Interviewer: The target is the Factor H binding protein-like C-terminal domain-containing protein of Neisseria weixii, possibly a single domain of it: MSGSFQYKGVALSSNGQGVFNYHVDFAQKTGSGEITGLKEHGHITLHKAVITDKLDSTLFQGITSKPMAGIEGKATGSNLDCNPVYRLGFFGPKAEEIAGHIEVRNQDPIHKHTYTTHPIGFSGLRQ

The starting nanobody, numbered sequentially like the target, is: QVQLVESGGGLVQAGDSLRLSCAASGRTGDHLASGWFRQAPGKERERVASIMWFHGSTDYADSVKGRFTISRDNAKRTLYLQMNTLKPEDTAVYYCAAIDLFLKMYWGQGTQVTVSS

In silico complex, binder last:
């Protein structure tokens, strides 16, 4: 398959909702994107990463089927300590939807060496 | 907090149809996906069907493809499993499940489906 597609949708954290945008180039087998509008994180960059067929089947704790392909890459942004990894899978027979998450870890400003964690979940539909 | 309650189970004969319902209470607007699982006595729980909330993409276990249909009614906050052409091997406790965008998993208490020959 050749060509590239934009996926758009929502991202959610414990404190609010943002906008998810992701670009996939099937010719180069890469994807990249961003999450905006989350109050505590500002602009999140989902850095370019390669499409893989080795994504863990437990992406959503087994409630969905194993995606046919997926992407694992780095995320950066405000209050994203520890360079968290984002993971997403392609769902539907024509990859009509992508969904995934980031596990965000921030160092506790009072109790150094302790981290708070929270997920950011996201989903997008092919445009 | 989200609570899931299944209904519609029962005793039926092979070849019959049955429709399961799963009512959600509490906040459900941040669900990512929902599904039906089943567990027969002495066996591991297995996924039967799933649906992605935003796009509505569905997936089915091979053993139920063409016989079972998952669907949802967002206005009633209800998930359905239409089970047609039931077989004795479909006998199990059926569980409704959902995962939200915060990766929290919710399970119902289950409803028994028994299919006699």
């Amino acid at each position: 398959m050749s060509g590239s597609f934009q996926y758009k949708g929502v991202a959610l954290s414990s404190n609010g909702q943002g906008v998810f945008n992701y670009h996939v180039d099937f010719a180069q087998k890469t994807g990249s994107g961003e999450i905006t509008g989350l109050k505590e994180h500002g602009h999140i960059t989902l850095h370019k990463a390669v499409i893989t067929d080795k994504l863990d089947s437990t992406l959503f704790q087994g409630i969905t089927s194993k995606p046919m392909a997926g992407i694992e890459g780095k995320a950066t942004g405000s209050n994203l300590d520890c360079n968290p990894v984002y993971r997403l899978g392609f769902f539907g027979p024509k990859a009509e939807e992508i969904a995934g998450h980031i596990e965000v870890r921030n160092q506790d400003p009072i109790h150094k060496h302790t981290y708070t964690t929270h997920p950011i979940g996201f989903s997008g539909l092919r445009q | 907090q989200v609570q899931l309650v299944e209904s519609g189970g029962g005793l039926v004969q092979a070849g019959d149809s049955l429709r399961l319902s799963c009512a959600a209470s509490g906040r459900t607007g941040d669900h990512l996906a929902s599904g039906w699982f089943r567990q027969a006595p002495g066996k591991e729980r297995e996924r039967v069907a799933s649906i992605m909330w935003f796009h509505g993409s569905t997936d089915y276990a091979d053993s139920v493809k063409g016989r079972f249909t998952i669907s949802r009614d967002n206005a009633k906050r209800t998930l359905y499993l239409q089970m047609n052409t039931l077989k004795p091997e479909d006998t199990a406790v059926y569980y409704c499940a959902a995962i939200d965008l915060f990766l929290k998993m919710y399970w119902g208490q289950g409803t028994q489906v028994t299919v006699s020959s």

Designer: All structures and binding outcomes here are computed estimates, and none has been measured.

Interviewer: The first mutant is L32I, in CDR1, where the binder's leucine rests on target Phe60 and Ala99. Does it lose affinity?

Designer: No, predicted affinity is preserved. Isoleucine keeps Phe60 but lets go of Ala99, so that second contact seems dispensable. The starting design remains the current lead.

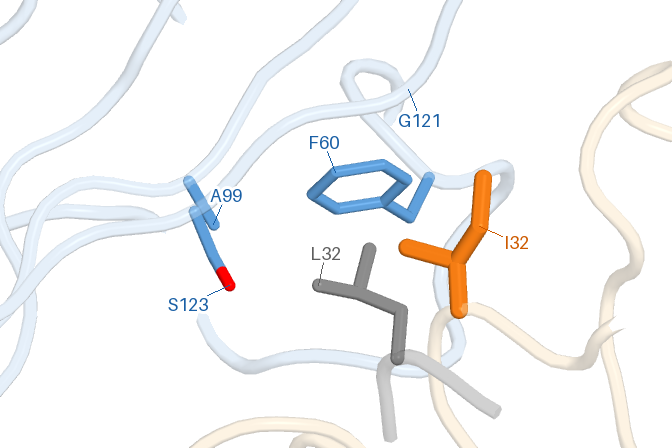
L32I near target Phe60 and Ala99, with the old side chain gray, the new one orange and target residues blue. Dashes in these pictures mark polar contacts in a single prediction; some don't hold up in repeat predictions, and the text doesn't count them.

Interviewer: In CDR2, Ser57 only grazes target Gly92 and Glu97. Does S57K hold on as well as before?

Designer: No, it is predicted to hold on less well, and the mutation is dropped. Lysine might seem a natural partner for Glu97, but the mutant has no reliable pose, so contacts cannot explain the loss.

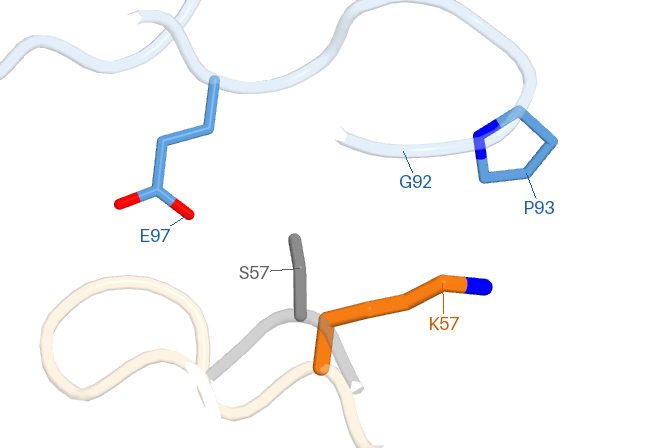
S57K near target Gly92, Pro93 and Glu97.

Interviewer: Leu101 in CDR3 lies against target Leu12, Gly121 and Phe122, with a backbone hydrogen bond to Gly121. I need a binder at least as good as the current lead. Does L101A clear that bar?

Designer: Yes, it matches the lead in the predictions without replacing it. Alanine keeps only Leu12. Other contacts shift, with binder Leu32 reaching target Gly121 and binder Phe54 reaching Leu12, which may compensate.

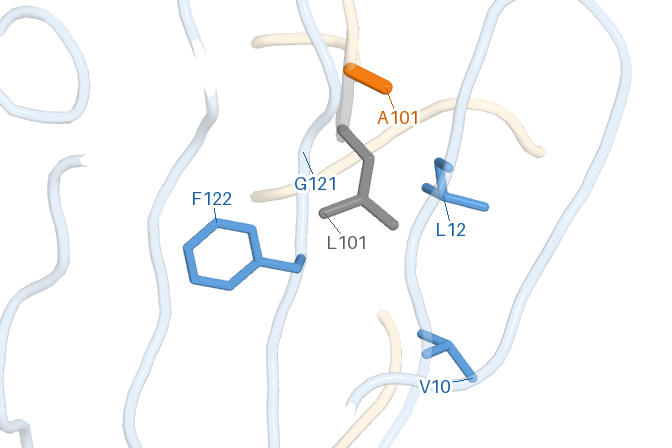
L101A near target Leu12, Gly121 and Phe122.

Interviewer: Ala33 in CDR1 and Ser50 in CDR2 both brush target Ile63 and Thr64, and Ser50 also brushes Ser65. Does A33L+S50R make a better or a worse binder?

Designer: A far worse one, by prediction, with no dependable pose. Two larger side chains may crowd this target loop, though neither can be blamed individually. Both are discarded.

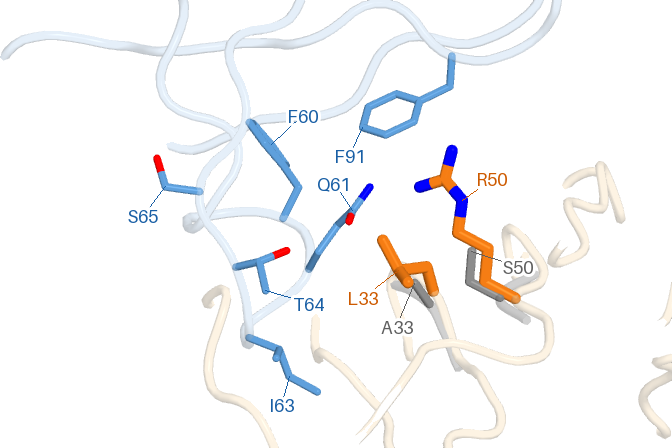
A33L+S50R near target Ile63, Thr64 and Ser65.

Interviewer: Ser34 in CDR1 makes slight contact with target Ile63. Does S34T cost affinity?

Designer: No, computed affinity is about the same. Threonine touches Ile63 just as lightly, while binder Ser50 gains a hydrogen bond to that residue's backbone. The extra methyl group seems to fit without helping, and the lead stands.

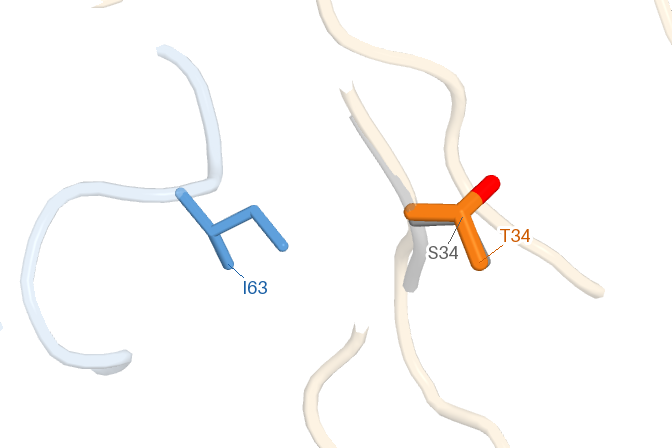
S34T beside target Ile63.

Interviewer: Back to Ser57, at the edge of target Gly92 and Glu97. Does S57I grip as well as the lead?

Designer: Yes, just as well in the model, so the lead is unchanged. Isoleucine skims target Phe91 and Gly92. Since it is tolerated, lysine's trouble may be length or charge rather than simply outgrowing serine.

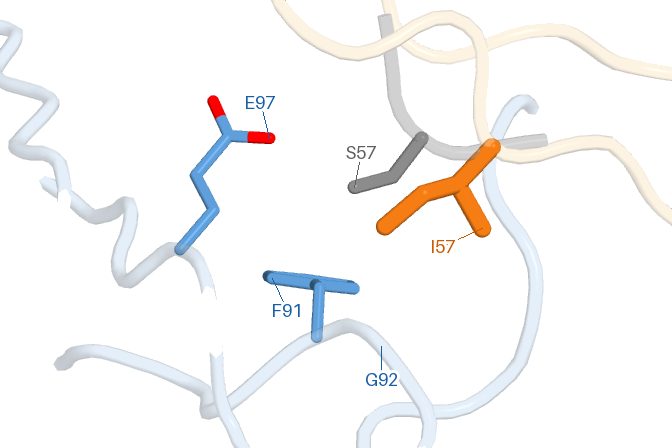
S57I near target Phe91, Gly92 and Glu97.

Interviewer: Asp59 in CDR2 sits against target Ser65 and hydrogen-bonds to it. Is D59W at least the lead's equal?

Designer: No, it is predicted to fall far short and is set aside. No trustworthy pose emerges. Plausibly, a bulky indole cannot be accommodated where a short polar side chain meets the loop.

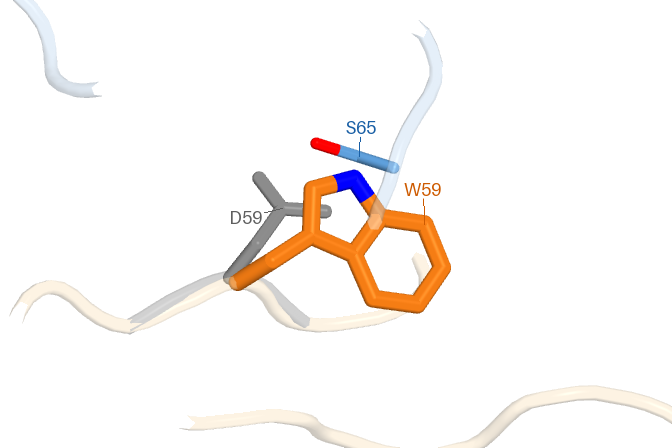
D59W laid onto the earlier design's pose, beside target Ser65.

Interviewer: Ile99 in CDR3 packs against target Phe60, Gln61 and Ile63. Is I99L better or worse?

Designer: Better, by prediction, and it becomes the current lead. Leucine keeps the same partners, but branches farther from the backbone and may let the target loop settle differently. Binder Ala33 now packs on Ile63, and binder Arg47 and Ser50 gain hydrogen bonds to Ser65 and the Ile63 backbone. That apparently outweighs losses such as Leu101's packing on target Gly121 and Phe122.

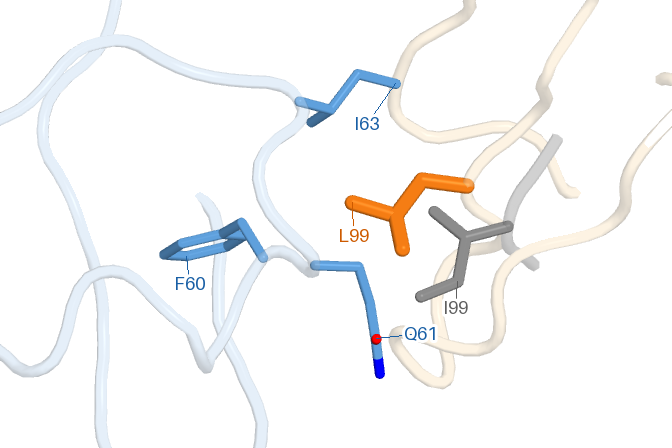
I99L among target Phe60, Gln61 and Ile63.

Interviewer: In this lead, Asp59 hydrogen-bonds to target Ser65, including its backbone. Does D59T lose affinity?

Designer: No, it is expected to keep its affinity, though it isn't adopted. Threonine hardly reaches Ser65, and binder Arg47 loses its bond there too, while binder Met52 picks up target Thr64. Those hydrogen bonds appear optional when the replacement is small and polar.

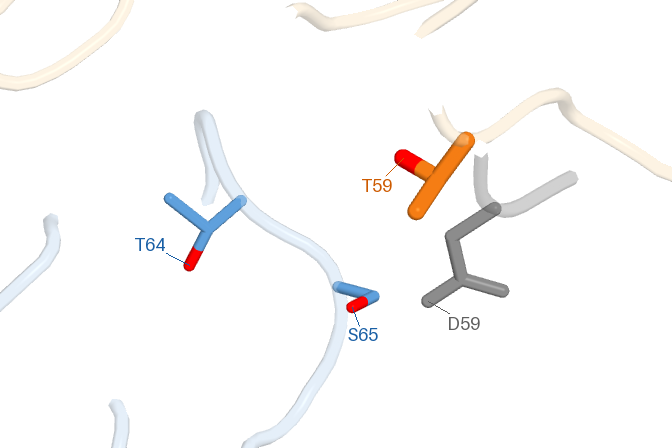
D59T near target Thr64 and Ser65.

Interviewer: D59R+F102L changes that same Ser65 partner along with CDR3's Phe102, which covers target Leu12, Ser13 and Pro119. Does it hold on as well?

Designer: No, its predicted hold is far weaker, and neither mutation is kept. Arginine lies against Ser65 without hydrogen bonding, leucine misses Pro119, and binder Arg47 loses its Ser65 bond. Trouble with a large residue at 59 would fit the tryptophan result, but the lost aromatic ring could also matter.

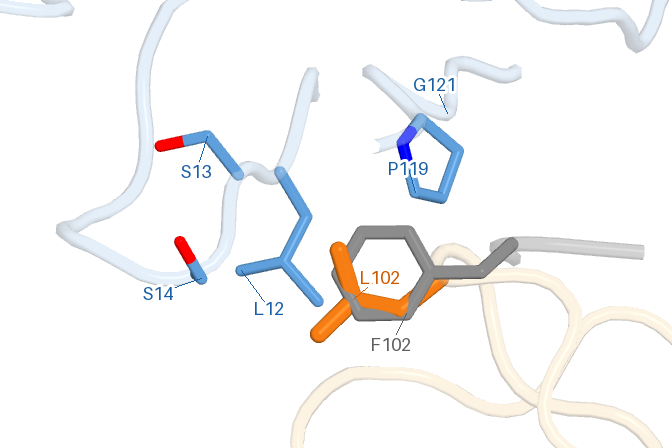
F102L near target Leu12, Ser13 and Pro119.

Interviewer: Phe54 in CDR2 now leans on target Glu97 and Leu125. Does F54L meet the lead's standard?

Designer: Yes, it surpasses it in the predictions and becomes the current lead, carrying I99L along. Leucine touches the same residues, so the contacts don't explain the gain. A smaller, more flexible hydrophobic group may sit more comfortably on these strands.

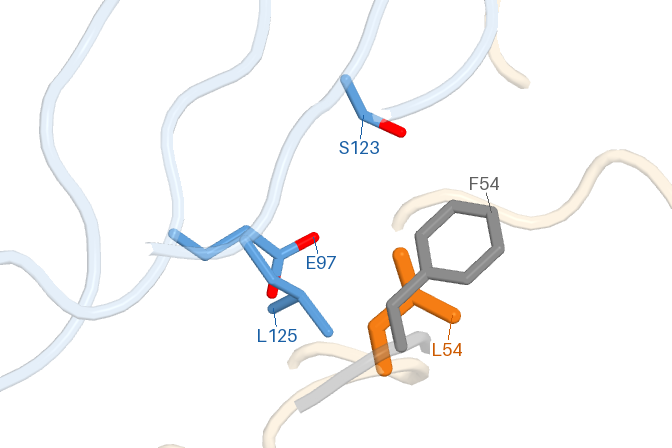
F54L near target Glu97, Ser123 and Leu125.

Interviewer: Asp30 in CDR1 packs on target Leu12, while Trp53 in CDR2 has no consistent target contact. Is D30S+W53K a better or a worse binder?

Designer: A better one, as computed, and both mutations join the lead. Serine only grazes Leu12, lysine lightly touches target Glu97, and binder Leu54 extends onto target Ser123 and Gly124. Removing a charge beside a leucine could help, as could placing a positive one near a glutamate, but their effects can't be separated.

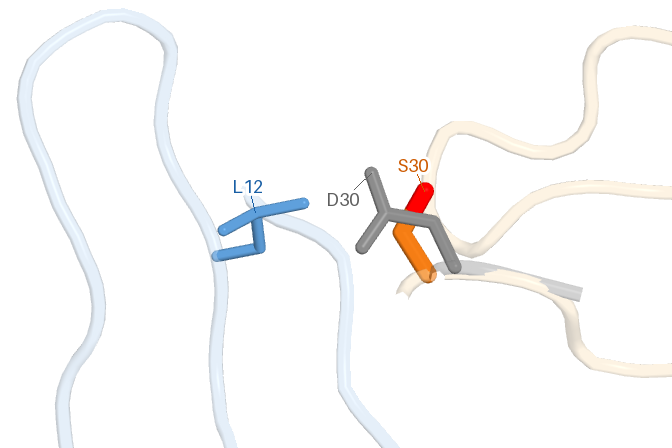
D30S beside target Leu12.

Interviewer: Met52 in CDR2 lies across target Phe91 and Glu97. Does M52I give up affinity?

Designer: Yes, the predicted loss is large, so methionine stays. Isoleucine keeps Phe91 but not Glu97, and binder Leu54 comes off target Ser123, Gly124 and Leu125. Methionine's long, unbranched chain probably spans this surface in a way that also seats the rest of CDR2.

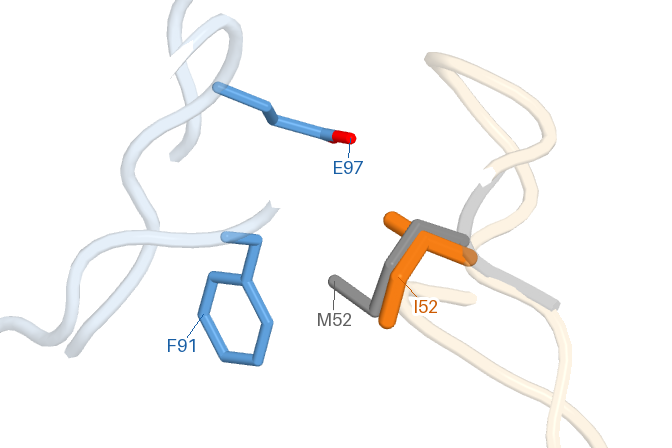
M52I near target Phe91 and Glu97.

Interviewer: Leu32 rests on target Phe60 and Ala99. Leu103 in CDR3 meets target Leu59, Phe60 and His101, and its backbone hydrogen-bonds to Gln61. Does L32W+L103F hold on as firmly?

Designer: No, less firmly in the model, and the lead stands. Both rings keep the old contacts, with tryptophan adding target Phe91 and phenylalanine adding Gly100, but binder Arg47 loses its bond to target Ser65. The added bulk may displace the binder, though which ring matters is unclear.

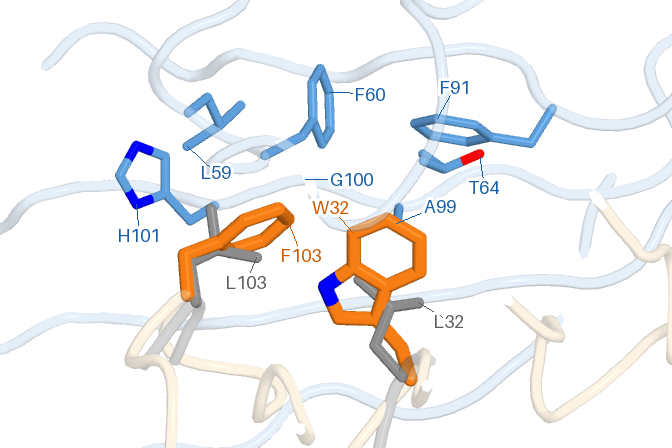
L32W+L103F near target Leu59, Phe60, Phe91, Ala99 and His101.

Interviewer: L32W+M52I alters the residue on target Phe60 and Ala99 together with the one on Phe91 and Glu97. Does it reach the lead's level?

Designer: No, it is predicted to fall well below and is discarded. Tryptophan adds Phe91 and a hydrogen bond to Glu97, but isoleucine again misses Glu97, and binder Leu54 leaves target Ser123 and Gly124. M52I alone is enough for a large loss, and tryptophan doesn't rescue it.

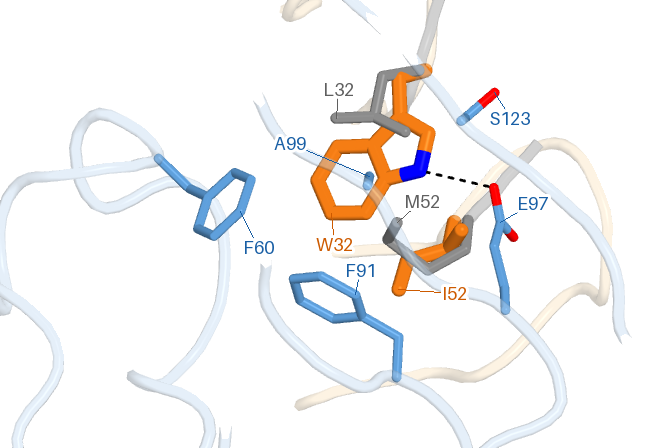
L32W+M52I near target Phe60, Phe91, Glu97 and Ala99.

Interviewer: Leu54 covers target Glu97, Ser123, Gly124 and Leu125. Is L54T better or worse?

Designer: Far worse, by prediction, so leucine stays. Threonine retains only Leu125, and target Glu97 also loses its packing with binder Met52 and its hydrogen bond to the backbone of binder His55. A short polar residue probably covers too little here, leaving leucine the best of the three tried.

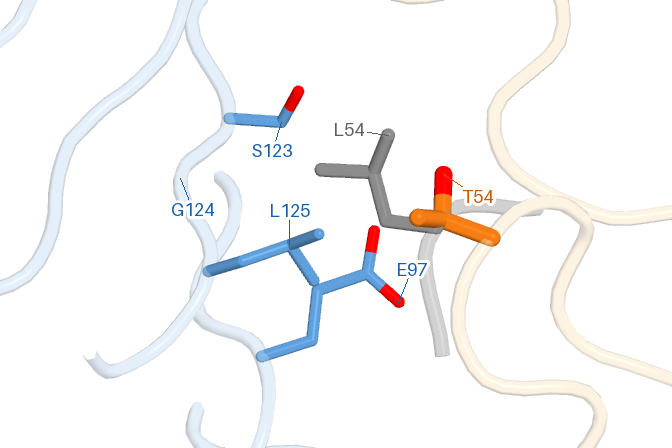
L54T near target Glu97, Ser123, Gly124 and Leu125.

Interviewer: L32W+S34T changes the leucine on target Phe60 and Ala99 and the serine brushing Ile63. Is affinity lost?

Designer: Yes, predicted affinity drops, and the pair is rejected. Threonine still just brushes Ile63. Tryptophan adds target Gly100, His101 and a hydrogen bond to the Phe122 backbone, but binder Leu103 loses Phe60 and its backbone bond to target Gln61. As S34T is neutral in the starting design, tryptophan is the likelier cause, perhaps by crowding CDR3.

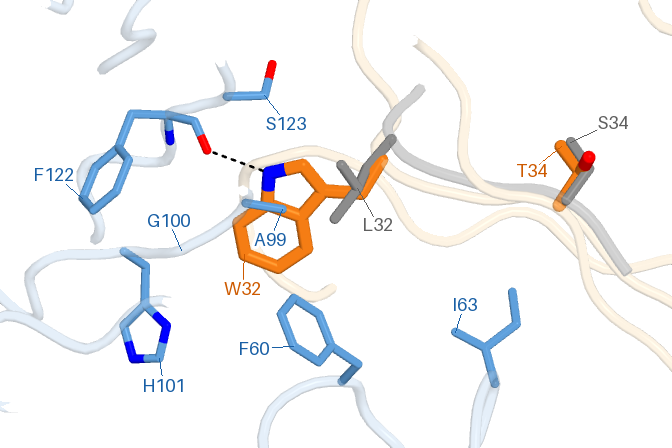
L32W+S34T near target Phe60, Ile63, Ala99, His101 and Phe122.

Interviewer: His55 in CDR2 packs on target Glu96, and its backbone hydrogen-bonds to Glu97. Does H55S hold on as well as the lead?

Designer: Yes, even better in the predictions, and it is kept. Serine gives up Glu96 but keeps the backbone bond, packs on Glu97 and adds another hydrogen bond to it. A small hydroxyl-bearing side chain seems well suited to approaching that carboxylate.

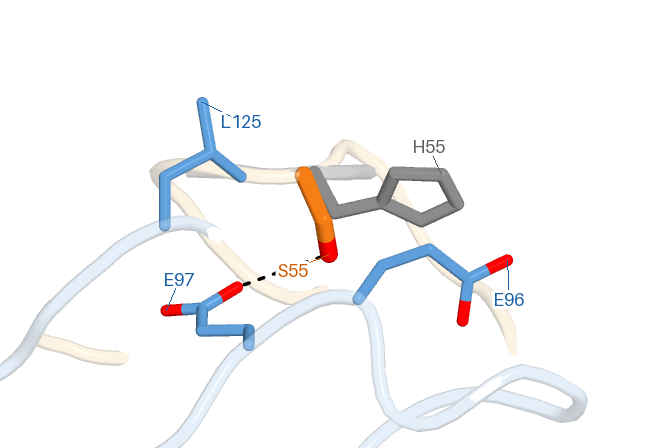
H55S near target Glu96, Glu97 and Leu125.

Interviewer: Which design comes out best overall?

Designer: That one, with D30S+W53K+F54L+H55S+I99L. It has a confidently modelled interface and is predicted to bind far better than the start: QVQLVESGGGLVQAGDSLRLSCAASGRTGSHLASGWFRQAPGKERERVASIMKLSGSTDYADSVKGRFTISRDNAKRTLYLQMNTLKPEDTAVYYCAALDLFLKMYWGQGTQVTVSS

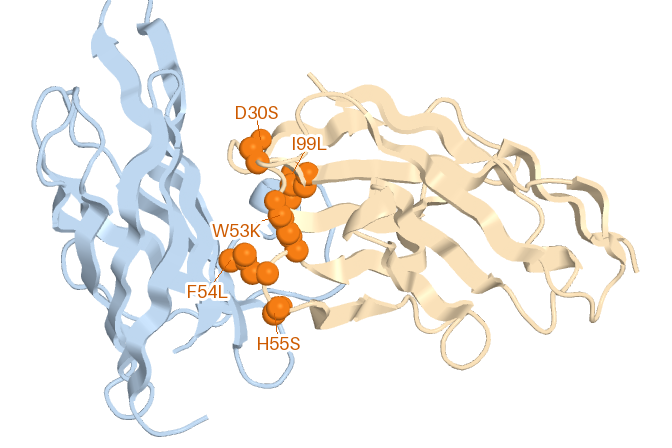
The final complex, with the target pale blue, the binder pale orange and the side chains that differ from the start as orange spheres.

Interviewer: What does this target want from a binder?

Designer: The predictions favor moderately sized hydrophobic side chains around target Phe60 and Ile63. Binder Leu32, Leu99 and Leu103 surround Phe60, while Leu99, Met105 and framework Phe37 meet Ile63. Binder Phe102 and Leu101 cover target Leu12, although alanine is tolerated at 101. The target's Ile63-to-Ser65 loop takes hydrogen bonds from binder Arg47, Ser50 and Asp59, the last now bonding to Thr64, and a small polar residue suffices at 59.

Around target Glu97, they favor a flexible methionine at binder position 52, leucine at 54 reaching across to target Leu125, and a hydrogen-bonding serine at 55. Ser30 and Lys53 are supported only as a pair.

They disfavor isoleucine at 52, threonine at 54, lysine at 57 and tryptophan at 59. With less certainty, because these come only in combinations, they also argue against arginine at 59, enlarging 33 and 50 together, and tryptophan at 32, whose extra contacts never bring better predicted binding.